# Fitting a helical minibinder to a SAM-dependent methyltransferase

The surface covered by this minibinder was a largely helical face of a SAM-dependent methyltransferase from Enterobacterales. Its nonpolar side chains were bordered by charged residues on short strands and by an aromatic loop. Every structure here, and every gain, loss or tie, was a computed estimate rather than a measurement.

Target sequence, possibly a single domain: MTLDEPACGSAGMVIAFAYWMTETGYNPSEQLYATCTDIDPMVADMAFIQLALLGIPAKVVTGNTLTLKANRVRYTPVYYFNDWQGRLAFRSRLDAMKKFLVTVVTVAA

Starting binder: SLERMRRSLRQLADILEMMADGMKMGDISILEEAERKLEDALDQAKRHGDKTMQGLVRSAMELNMMLKEYLAN

Structure prediction before any mutation:
Amino acid sequence: MTLDEPACGSAGMVIAFAYWMTETGYNPSEQLYATCTDIDPMVADMAFIQLALLGIPAKVVTGNTLTLKANRVRYTPVYYFNDWQGRLAFRSRLDAMKKFLVTVVTVAA
Amino acid sequence: SLERMRRSLRQLADILEMMADGMKMGDISILEEAERKLEDALDQAKRHGDKTMQGLVRSAMELNMMLKEYLAN
């Protein structure tokens, strides 16, 4: 499943969807690839932090989608996972962190 | 202040990017450097009384441990 969020804010929609996936028994780190783009560096930093800590394989771009000019492109750490064991181990840590990160996202928005 | 928050978020984002670079390169020493930077970031968050940033940094430290275990195996 792939999400593309051309003006992602703090990645709230992607995070809410990933949270719903874990509650229903799916593994977002295996089944979700997200792309977020924002011209505001602070917004892009917030999205990158949230997606990284949630274990979502994602590409975060600081740039203007209208001009197709990208100032900075970053990939989350789990983007580079290439085996099942690493993905499964991270799934248990995502469950442990979800309560805290949900609180942080609502405050930071 | 907003400027402190912006600086703290950039610092954490930069450390997480370093962790991603470590994963891309398969280089645990990069993750060990990131660990030291996370320890510094946690100390800064504590001095500022920033409970939200403390939680974010602790989550990043947990992620970093998991990434190191992944590369070591």
């Amino acid at each position: 499943m792939t999400l593309d969020e051309p003006a992602c804010g703090s990645a709230g929609m992607v995070i809410a969807f990933a949270y719903w996936m874990t509650e229903t028994g799916y593994n977002p780190s295996e089944q979700l690839y997200a792309t977020c783009t924002d011209i505001d560096p602070m917004v892009a930093d917030m999205a990158f932090i949230q997606l990284a800590l949630l274990g979502i394989p994602a590409k975060v771009v600081t740039g203007n989608t209208l001009t197709l000019k990208a100032n900075r492109v970053r990939y989350t750490p789990v983007y580079y996972f290439n085996d099942w064991q690493g993905r499964l181990a991270f799934r248990s840590r995502l469950d442990a962190m979800k309560k805290f990160l949900v609180t942080v996202v609502t405050v930071a928005a | 202040s907003l400027e402190r928050m912006r600086r703290s978020l950039r610092q954490l984002a930069d450390i997480l990017e370093m962790m991603a670079d470590g994963m891309k390169m398969g280089d645990i020493s990069i993750l060990e450097e990131a660990e030291r930077k996370l320890e510094d970031a946690l100390d800064q968050a504590k001095r500022h009384g920033d409970k939200t940033m403390q939680g974010l940094v602790r989550s990043a430290m947990e992620l970093n441990m998991m990434l190191k275990e992944y590369l070591a195996n």

The binder's helix 1 ran from the target's Met42 past Ile49 to Tyr80, while helix 3 lay against Leu53, Phe81 and Phe100. Each design was built on the best design so far and compared with it. All mutations were in the binder, and the contact partners named for them belong to the target.

## 1. Positions 16 and 63

With alanine in place of Leu16 and glutamate in place of Leu63, the design greatly underperformed the starting binder in silico. Leu16, in helix 1, had nestled against Phe48, Ile49 and Ala52, while Leu63, in helix 3, grazed Ala52, Leu53 and Pro77. The mutant could not be placed reliably on the target. Removing nonpolar bulk and introducing a charge beside this greasy patch could each have been responsible.

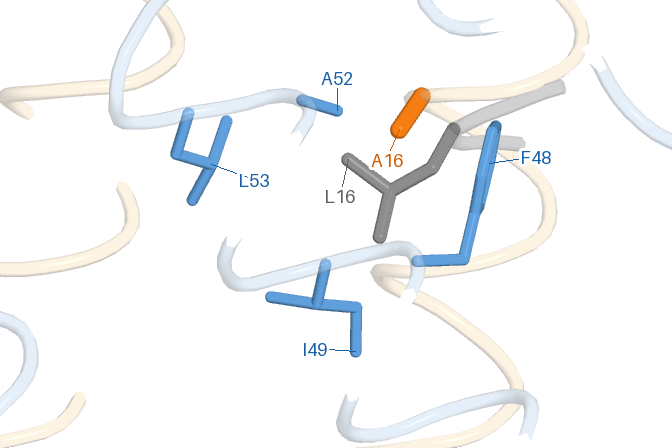
Alanine in place of Leu16 near Phe48, Ile49, Ala52 and Leu53, with the old side chain gray, the new one orange and target residues blue. Here and below, any dashes link polar atoms that lie close in one sampled model; the text follows the consensus of the predictions, so the two can differ.

## 2. Positions 9, 59 and 67

Phenylalanine in place of Leu9, lysine in place of Ser59 and isoleucine in place of Leu67 left computed performance about level. In helix 1, Phe9 met the same Met42, Met46 and Ile49 as leucine had. In helix 3, Lys59 kept Leu53 and added Met97 and Phe100, while Ile67 held Pro77 but lost Phe81. Gains and losses may have cancelled.

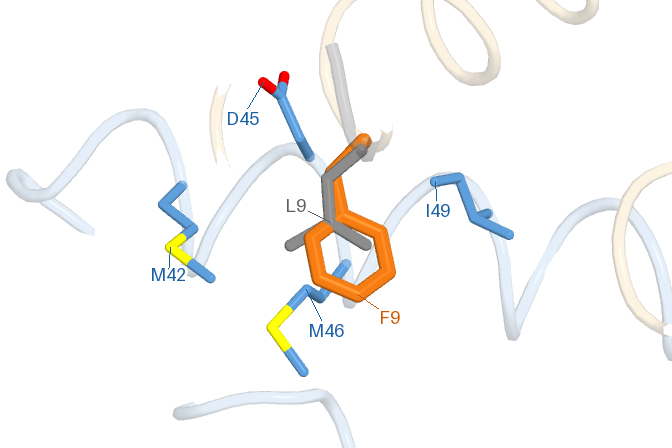
Phenylalanine in place of Leu9 near Met42, Met46 and Ile49.

## 3. Positions 56 and 62

Helix 3 received isoleucine in place of Leu56 and leucine in place of Glu62, with no clear effect in silico. Leu56 had rested on Leu53 and Phe100, whereas Ile56 only brushed Ile49 and Leu53. Leu62 traded glutamate's salt bridge with Arg93 for contact with Met97. New nonpolar contacts elsewhere, including the binder's Met66 with Leu94, perhaps compensated.

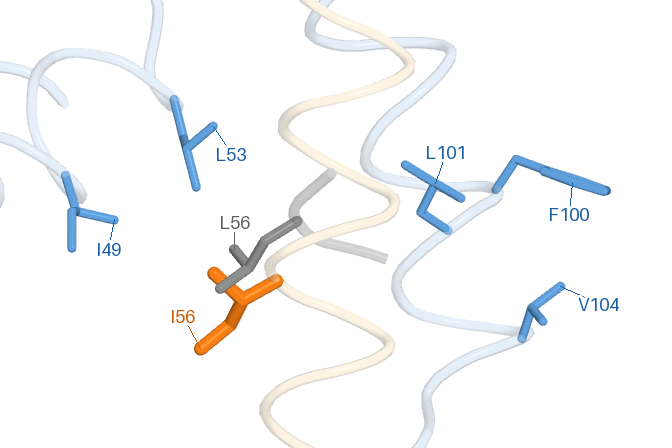
Isoleucine in place of Leu56 near Ile49, Leu53 and Phe100.

## 4. Positions 6, 13 and 59

A design with tyrosine in place of Arg6, proline in place of Ala13 and glutamate in place of Ser59 matched the starting binder in silico. Glu59 gained Ala96 and formed a salt bridge and backbone hydrogen bond with Arg93. In helix 1, Pro13 retained Asp45 and Ile49, but Tyr6 let go of Met42 and the binder's Arg10 lost its salt bridge with Asp45. One charge pair may simply have offset the other.

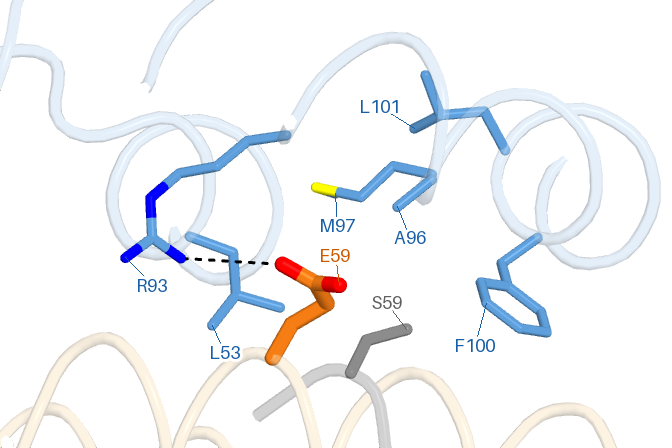
Glutamate in place of Ser59 near Leu53, Arg93 and Ala96.

## 5. Positions 5 and 67

Phenylalanine in place of Met5 and isoleucine in place of Leu67 made little computed difference. Near the start of helix 1, Phe5 gave up Met42 and merely skimmed Val104. Ile67 again kept Pro77 without Phe81, suggesting that these lost contacts were dispensable.

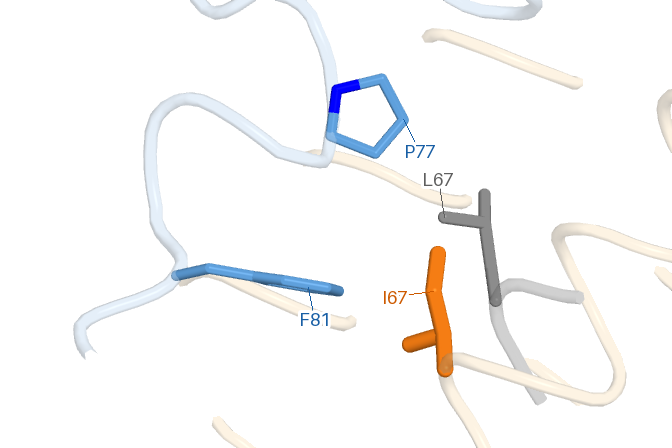
Isoleucine in place of Leu67 near Pro77 and Phe81.

## 6. Positions 59 and 60

Isoleucine in place of Ser59, together with tryptophan in place of Ala60, underperformed in silico. On helix 3, Ile59 exchanged Leu53 for Met97, Phe100 and Leu101. Trp60 pressed on Ile49 and Leu53, where alanine had only grazed Leu53. Meanwhile, the binder's Leu9 and Leu12 both lost Ile49, so the added bulk may have crowded helix 1 off its footing.

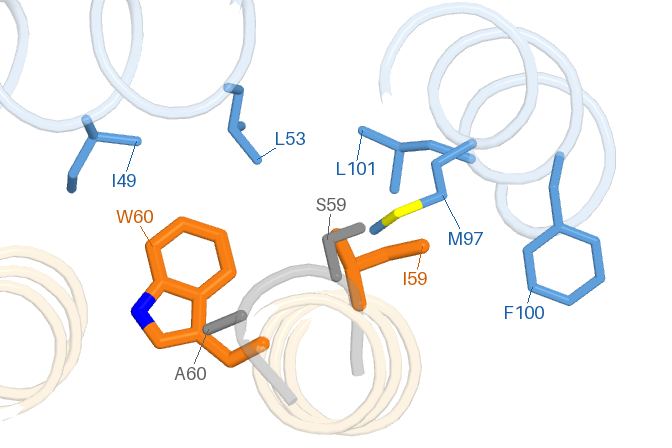
Isoleucine in place of Ser59 and tryptophan in place of Ala60 near Ile49, Leu53, Met97 and Phe100.

## 7. Positions 67 and 70

With tryptophan in place of Leu67 and arginine in place of Tyr70, performance in silico stayed about the same. At this end of helix 3, Trp67 retained only Pro77. Arg70 kept Phe81 but lacked tyrosine's contacts with Asp83 and Gly86 and its hydrogen bond to Asn82. This edge of the interface appeared forgiving.

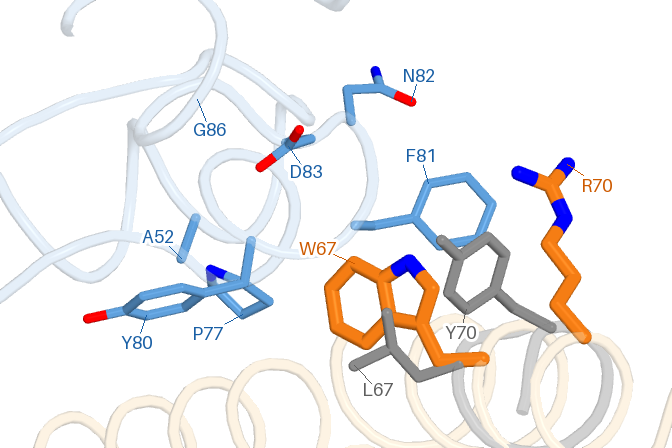
Tryptophan in place of Leu67 and arginine in place of Tyr70 near Pro77, Phe81 and Asn82.

## 8. Positions 5, 6 and 24

Helix 1 took phenylalanine in place of Met5, phenylalanine in place of Arg6 and asparagine in place of Lys24, and the design tied with the starting binder in silico. Phe5 left Met42 without finding a stable partner, while Phe6 kept Met42 and reached Val107. Asn24 lay against Tyr80 as lysine had. Aromatic rings near the start of the helix brought no evident net benefit.

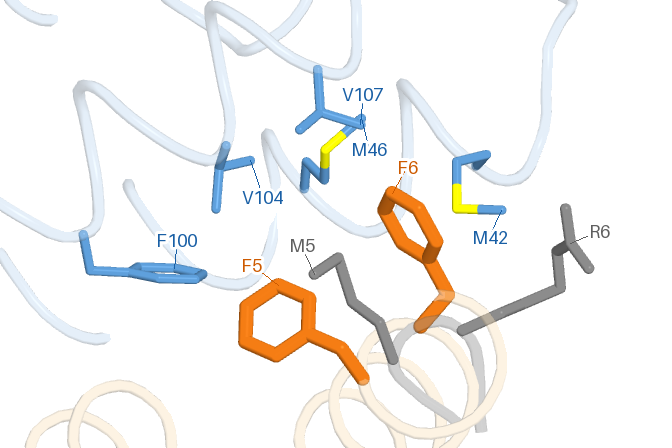
Phenylalanine in place of both Met5 and Arg6 near Met42 and Val107, with the old binder overlaid on the new pose.

## 9. Positions 20, 52 and 54

Serine in place of Ala20, phenylalanine in place of Thr52 and methionine in place of Gln54 were together neutral in silico. Ser20, in helix 1, kept Pro77, added Tyr80 and hydrogen-bonded to the Tyr75 backbone. In helix 3, Phe52 settled on Phe100, which threonine had only brushed, while position 54 stayed clear of the target. The binder's Leu56 lost Leu53, possibly offsetting the gains.

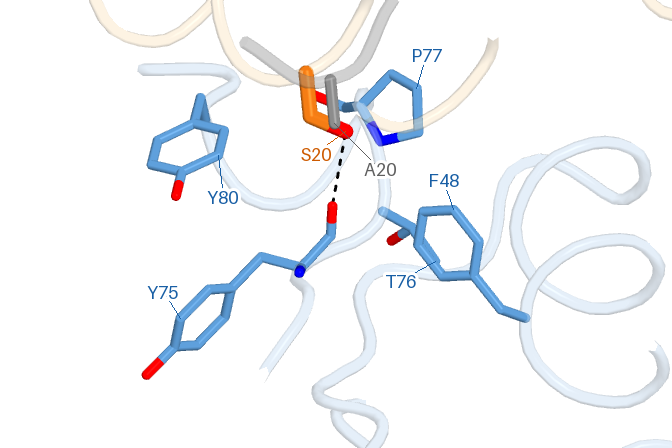
Serine in place of Ala20 near Tyr75, Pro77 and Tyr80.

## 10. Positions 52 and 67

Given methionine in place of Thr52 and glutamate in place of Leu67, the design outperformed the starting binder in silico. Met52 lay across Lys99, Phe100 and Thr103, plausibly because its long, flexible side chain could follow that target helix where threonine fell short. Glu67 kept Phe81 and released Pro77. The mutations' separate contributions were unknown, and both were carried forward in the new best design so far.

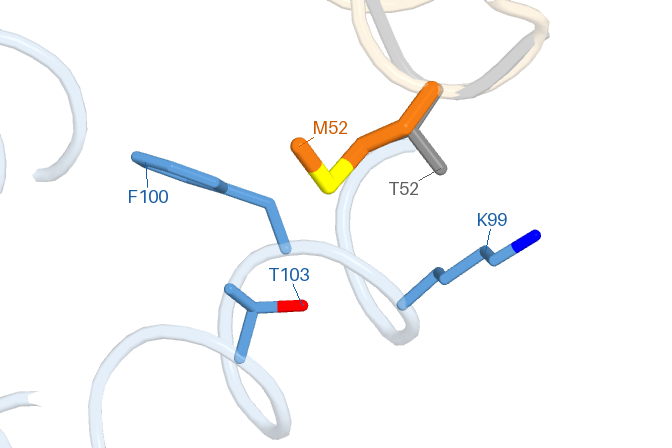
Methionine in place of Thr52 near Lys99, Phe100 and Thr103, with the old binder overlaid on the new pose.

## 11. Positions 20 and 67

Serine in place of Ala20, with leucine in place of Glu67, underperformed the best design so far in silico. Ser20 again bonded to the Tyr75 backbone but lacked the Tyr80 contact that alanine now made. Leu67 regained Pro77, while the binder's Met5 lost Thr103 and its Leu9 lost Phe100. Since Ser20 had appeared in a neutral design, the result hinted that Glu67 was useful, without isolating it.

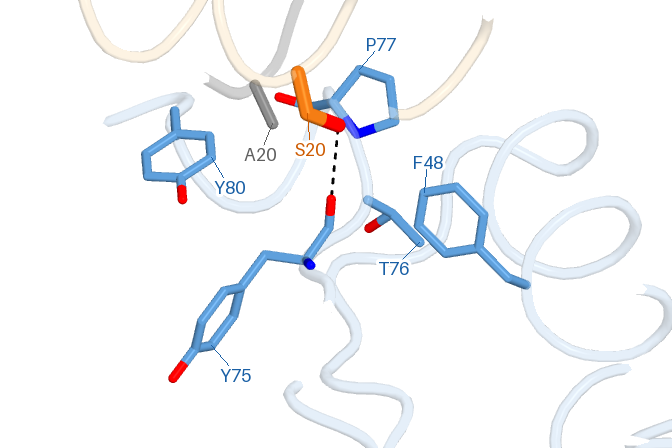
Serine in place of Ala20 near Tyr75, Pro77 and Tyr80.

## 12. Positions 3, 9 and 19

With proline in place of Glu3, tryptophan in place of Leu9 and glutamine in place of Met19, all in helix 1, the design outperformed the best design so far in silico. Trp9 kept Met42, Met46 and Phe100 and exchanged Ile49 for Thr103, its broad ring spanning two target helices. Position 3 remained out of contact, and position 19 still only grazed Pro77. The contacts pointed to tryptophan, although the other mutations could have acted on the binder's own fold. All three were carried forward.

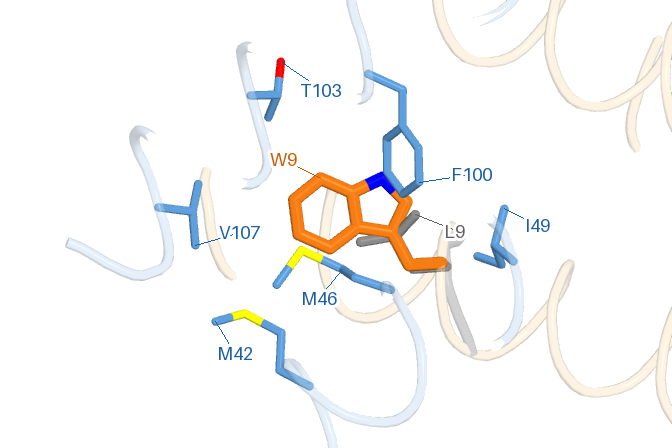
Tryptophan in place of Leu9 near Met42, Met46, Phe100 and Thr103.

## 13. Positions 10 and 19

Glycine in place of Arg10 and aspartate in place of Gln19 underperformed in silico. Gly10 hardly reached Asp45, arginine's salt-bridge partner, and Asp19 stayed at the fringe of Pro77. The binder's Trp9 also lost Met42, Phe100 and Thr103 and picked up Ile49. Losing the charge pair, or glycine's tendency to loosen helices, may have unseated the ring.

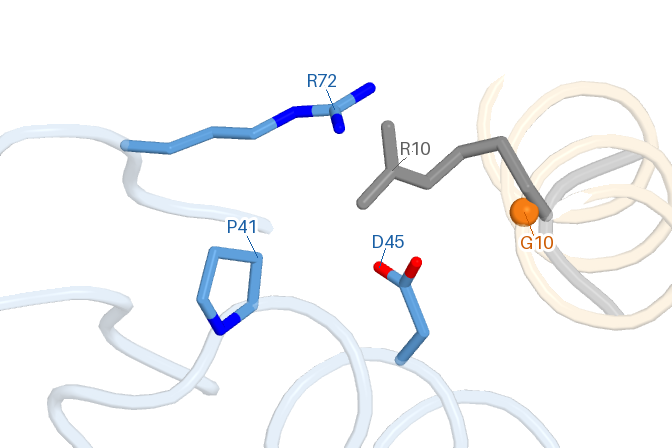
Glycine in place of Arg10 near Pro41, Asp45 and Arg72.

## 14. Positions 52 and 67

The design with glutamate in place of Met52 and aspartate in place of Glu67 underperformed in silico. Glu52 kept Lys99 but lost Phe100 and Thr103, consistent with a charged tip being ill suited to that surface. The shorter Asp67 only skimmed Pro77 and Phe81, and the binder's Met66 lost Phe81 and Asp83. Helix 3 thus gave up contacts at both ends.

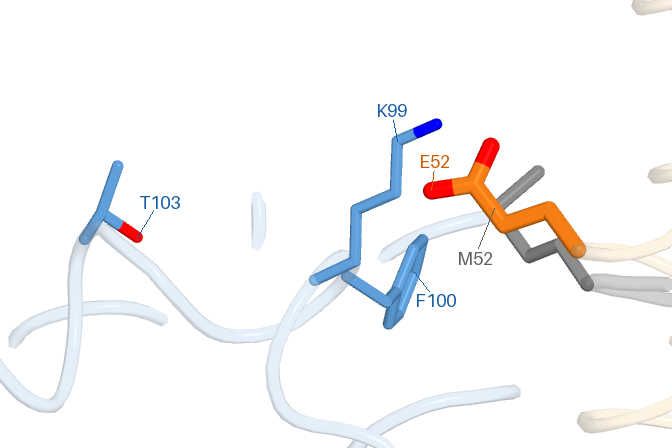
Glutamate in place of Met52 near Lys99, Phe100 and Thr103.

## 15. Positions 10 and 16

Methionine in place of Arg10 and asparagine in place of Leu16 together underperformed in silico. Met10 could not form the salt bridge with Asp45. Leu16 had by now been resting on Ile49, Ala52 and Leu53, whereas Asn16 met Phe48 and Ala52, putting a polar amide on a nonpolar patch. Trp9 shifted as in design 13, and either mutation could have contributed.

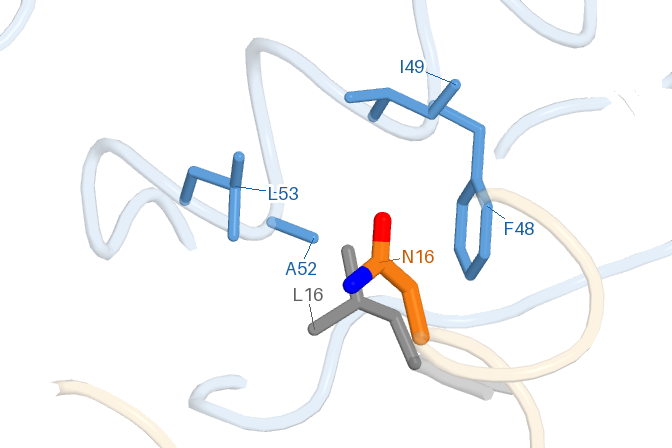
Asparagine in place of Leu16 near Phe48, Ile49, Ala52 and Leu53.

## 16. Positions 9, 23 and 24

With tyrosine in place of Trp9, phenylalanine in place of Met23 and isoleucine in place of Lys24, the design underperformed by a wide margin in silico. Tyr9 touched Met42, Met46 and Ile49 but missed Phe100 and Thr103. At the far end of helix 1, Phe23 kept Phe81, while Ile24 largely slipped off Tyr80. The binder shifted on the target, and its Met52 lost Lys99 and Thr103. Weaker anchoring at both ends of helix 1 was a plausible cause.

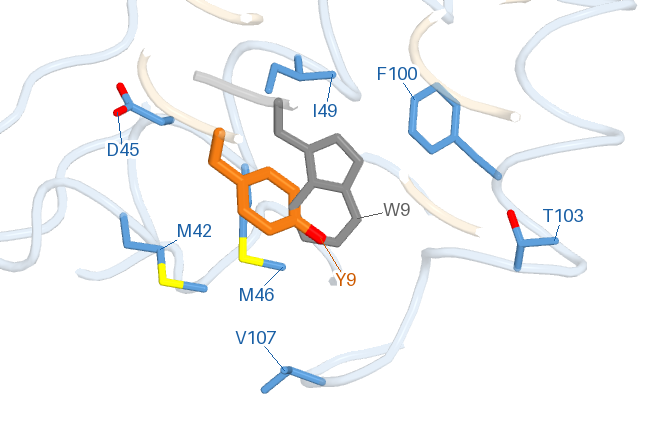
Tyrosine in place of Trp9 near Met42, Met46, Ile49, Phe100 and Thr103.

## 17. Positions 17 and 56

Asparagine in place of Glu17, combined with phenylalanine in place of Leu56, underperformed in silico. In helix 1, Asn17 retained Phe48 and Arg74 but lost the salt bridge with Arg72. In helix 3, Phe56 added Met97 and Val104 to leucine's Leu53 and Phe100, yet the binder's Trp9 lost Phe100 and Thr103. The two rings may have competed for room, and the missing charge may also have mattered.

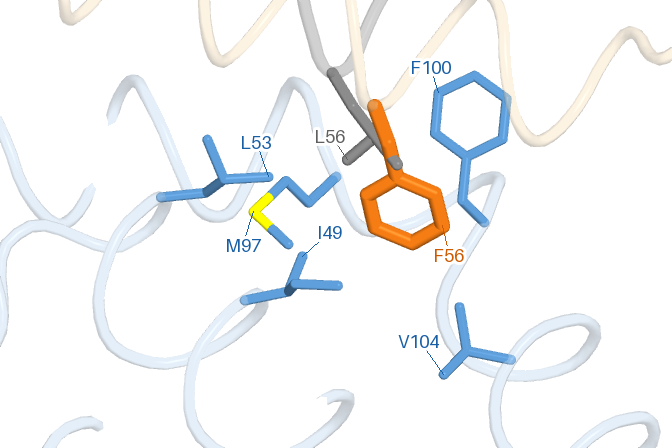
Phenylalanine in place of Leu56 near Leu53, Met97, Phe100 and Val104.

## The resulting binder

Design 12 was the best overall. Carrying Pro3, Trp9, Gln19, Met52 and Glu67, it greatly outperformed the starting binder in silico, and its interface was predicted with confidence.

Final sequence: SLPRMRRSWRQLADILEMQADGMKMGDISILEEAERKLEDALDQAKRHGDKMMQGLVRSAMELNMMEKEYLAN

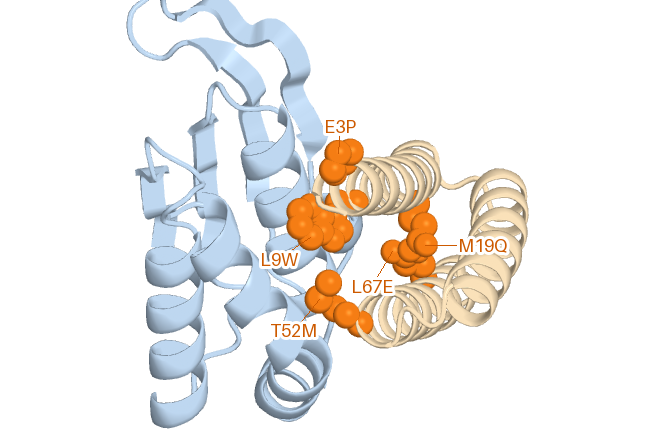
The final complex, with the target pale blue, the binder pale orange and side chains that differ from the start as orange spheres.

## What this target wants

The predictions favored covering the target's Phe100 and Thr103 from both binder helices, with a broad tryptophan at position 9 and a flexible, nonpolar methionine at 52. They also favored leucine at binder position 16, over the target's Ile49, Ala52 and Leu53, with Leu56 and Leu63 as nonpolar support.

Around this core, the favored binder paired its Arg10 with Asp45 and its Asp14 and Glu17 with Arg72, although one neutral design did without the Asp45 bridge. Its Ala20, Met23 and Lys24 covered the target's Pro77, Tyr80 and Phe81, with Glu67 also against Phe81. Binder positions 5, 6, 62 and 70 appeared more tolerant.

Because mutations came in groups, the warnings are inferences. The predictions disfavored small or polar residues at binder position 16, charge at 52 or 63, removal of Arg10 or Glu17, and large rings at 56 or 60 that could crowd helix 1 away from the target.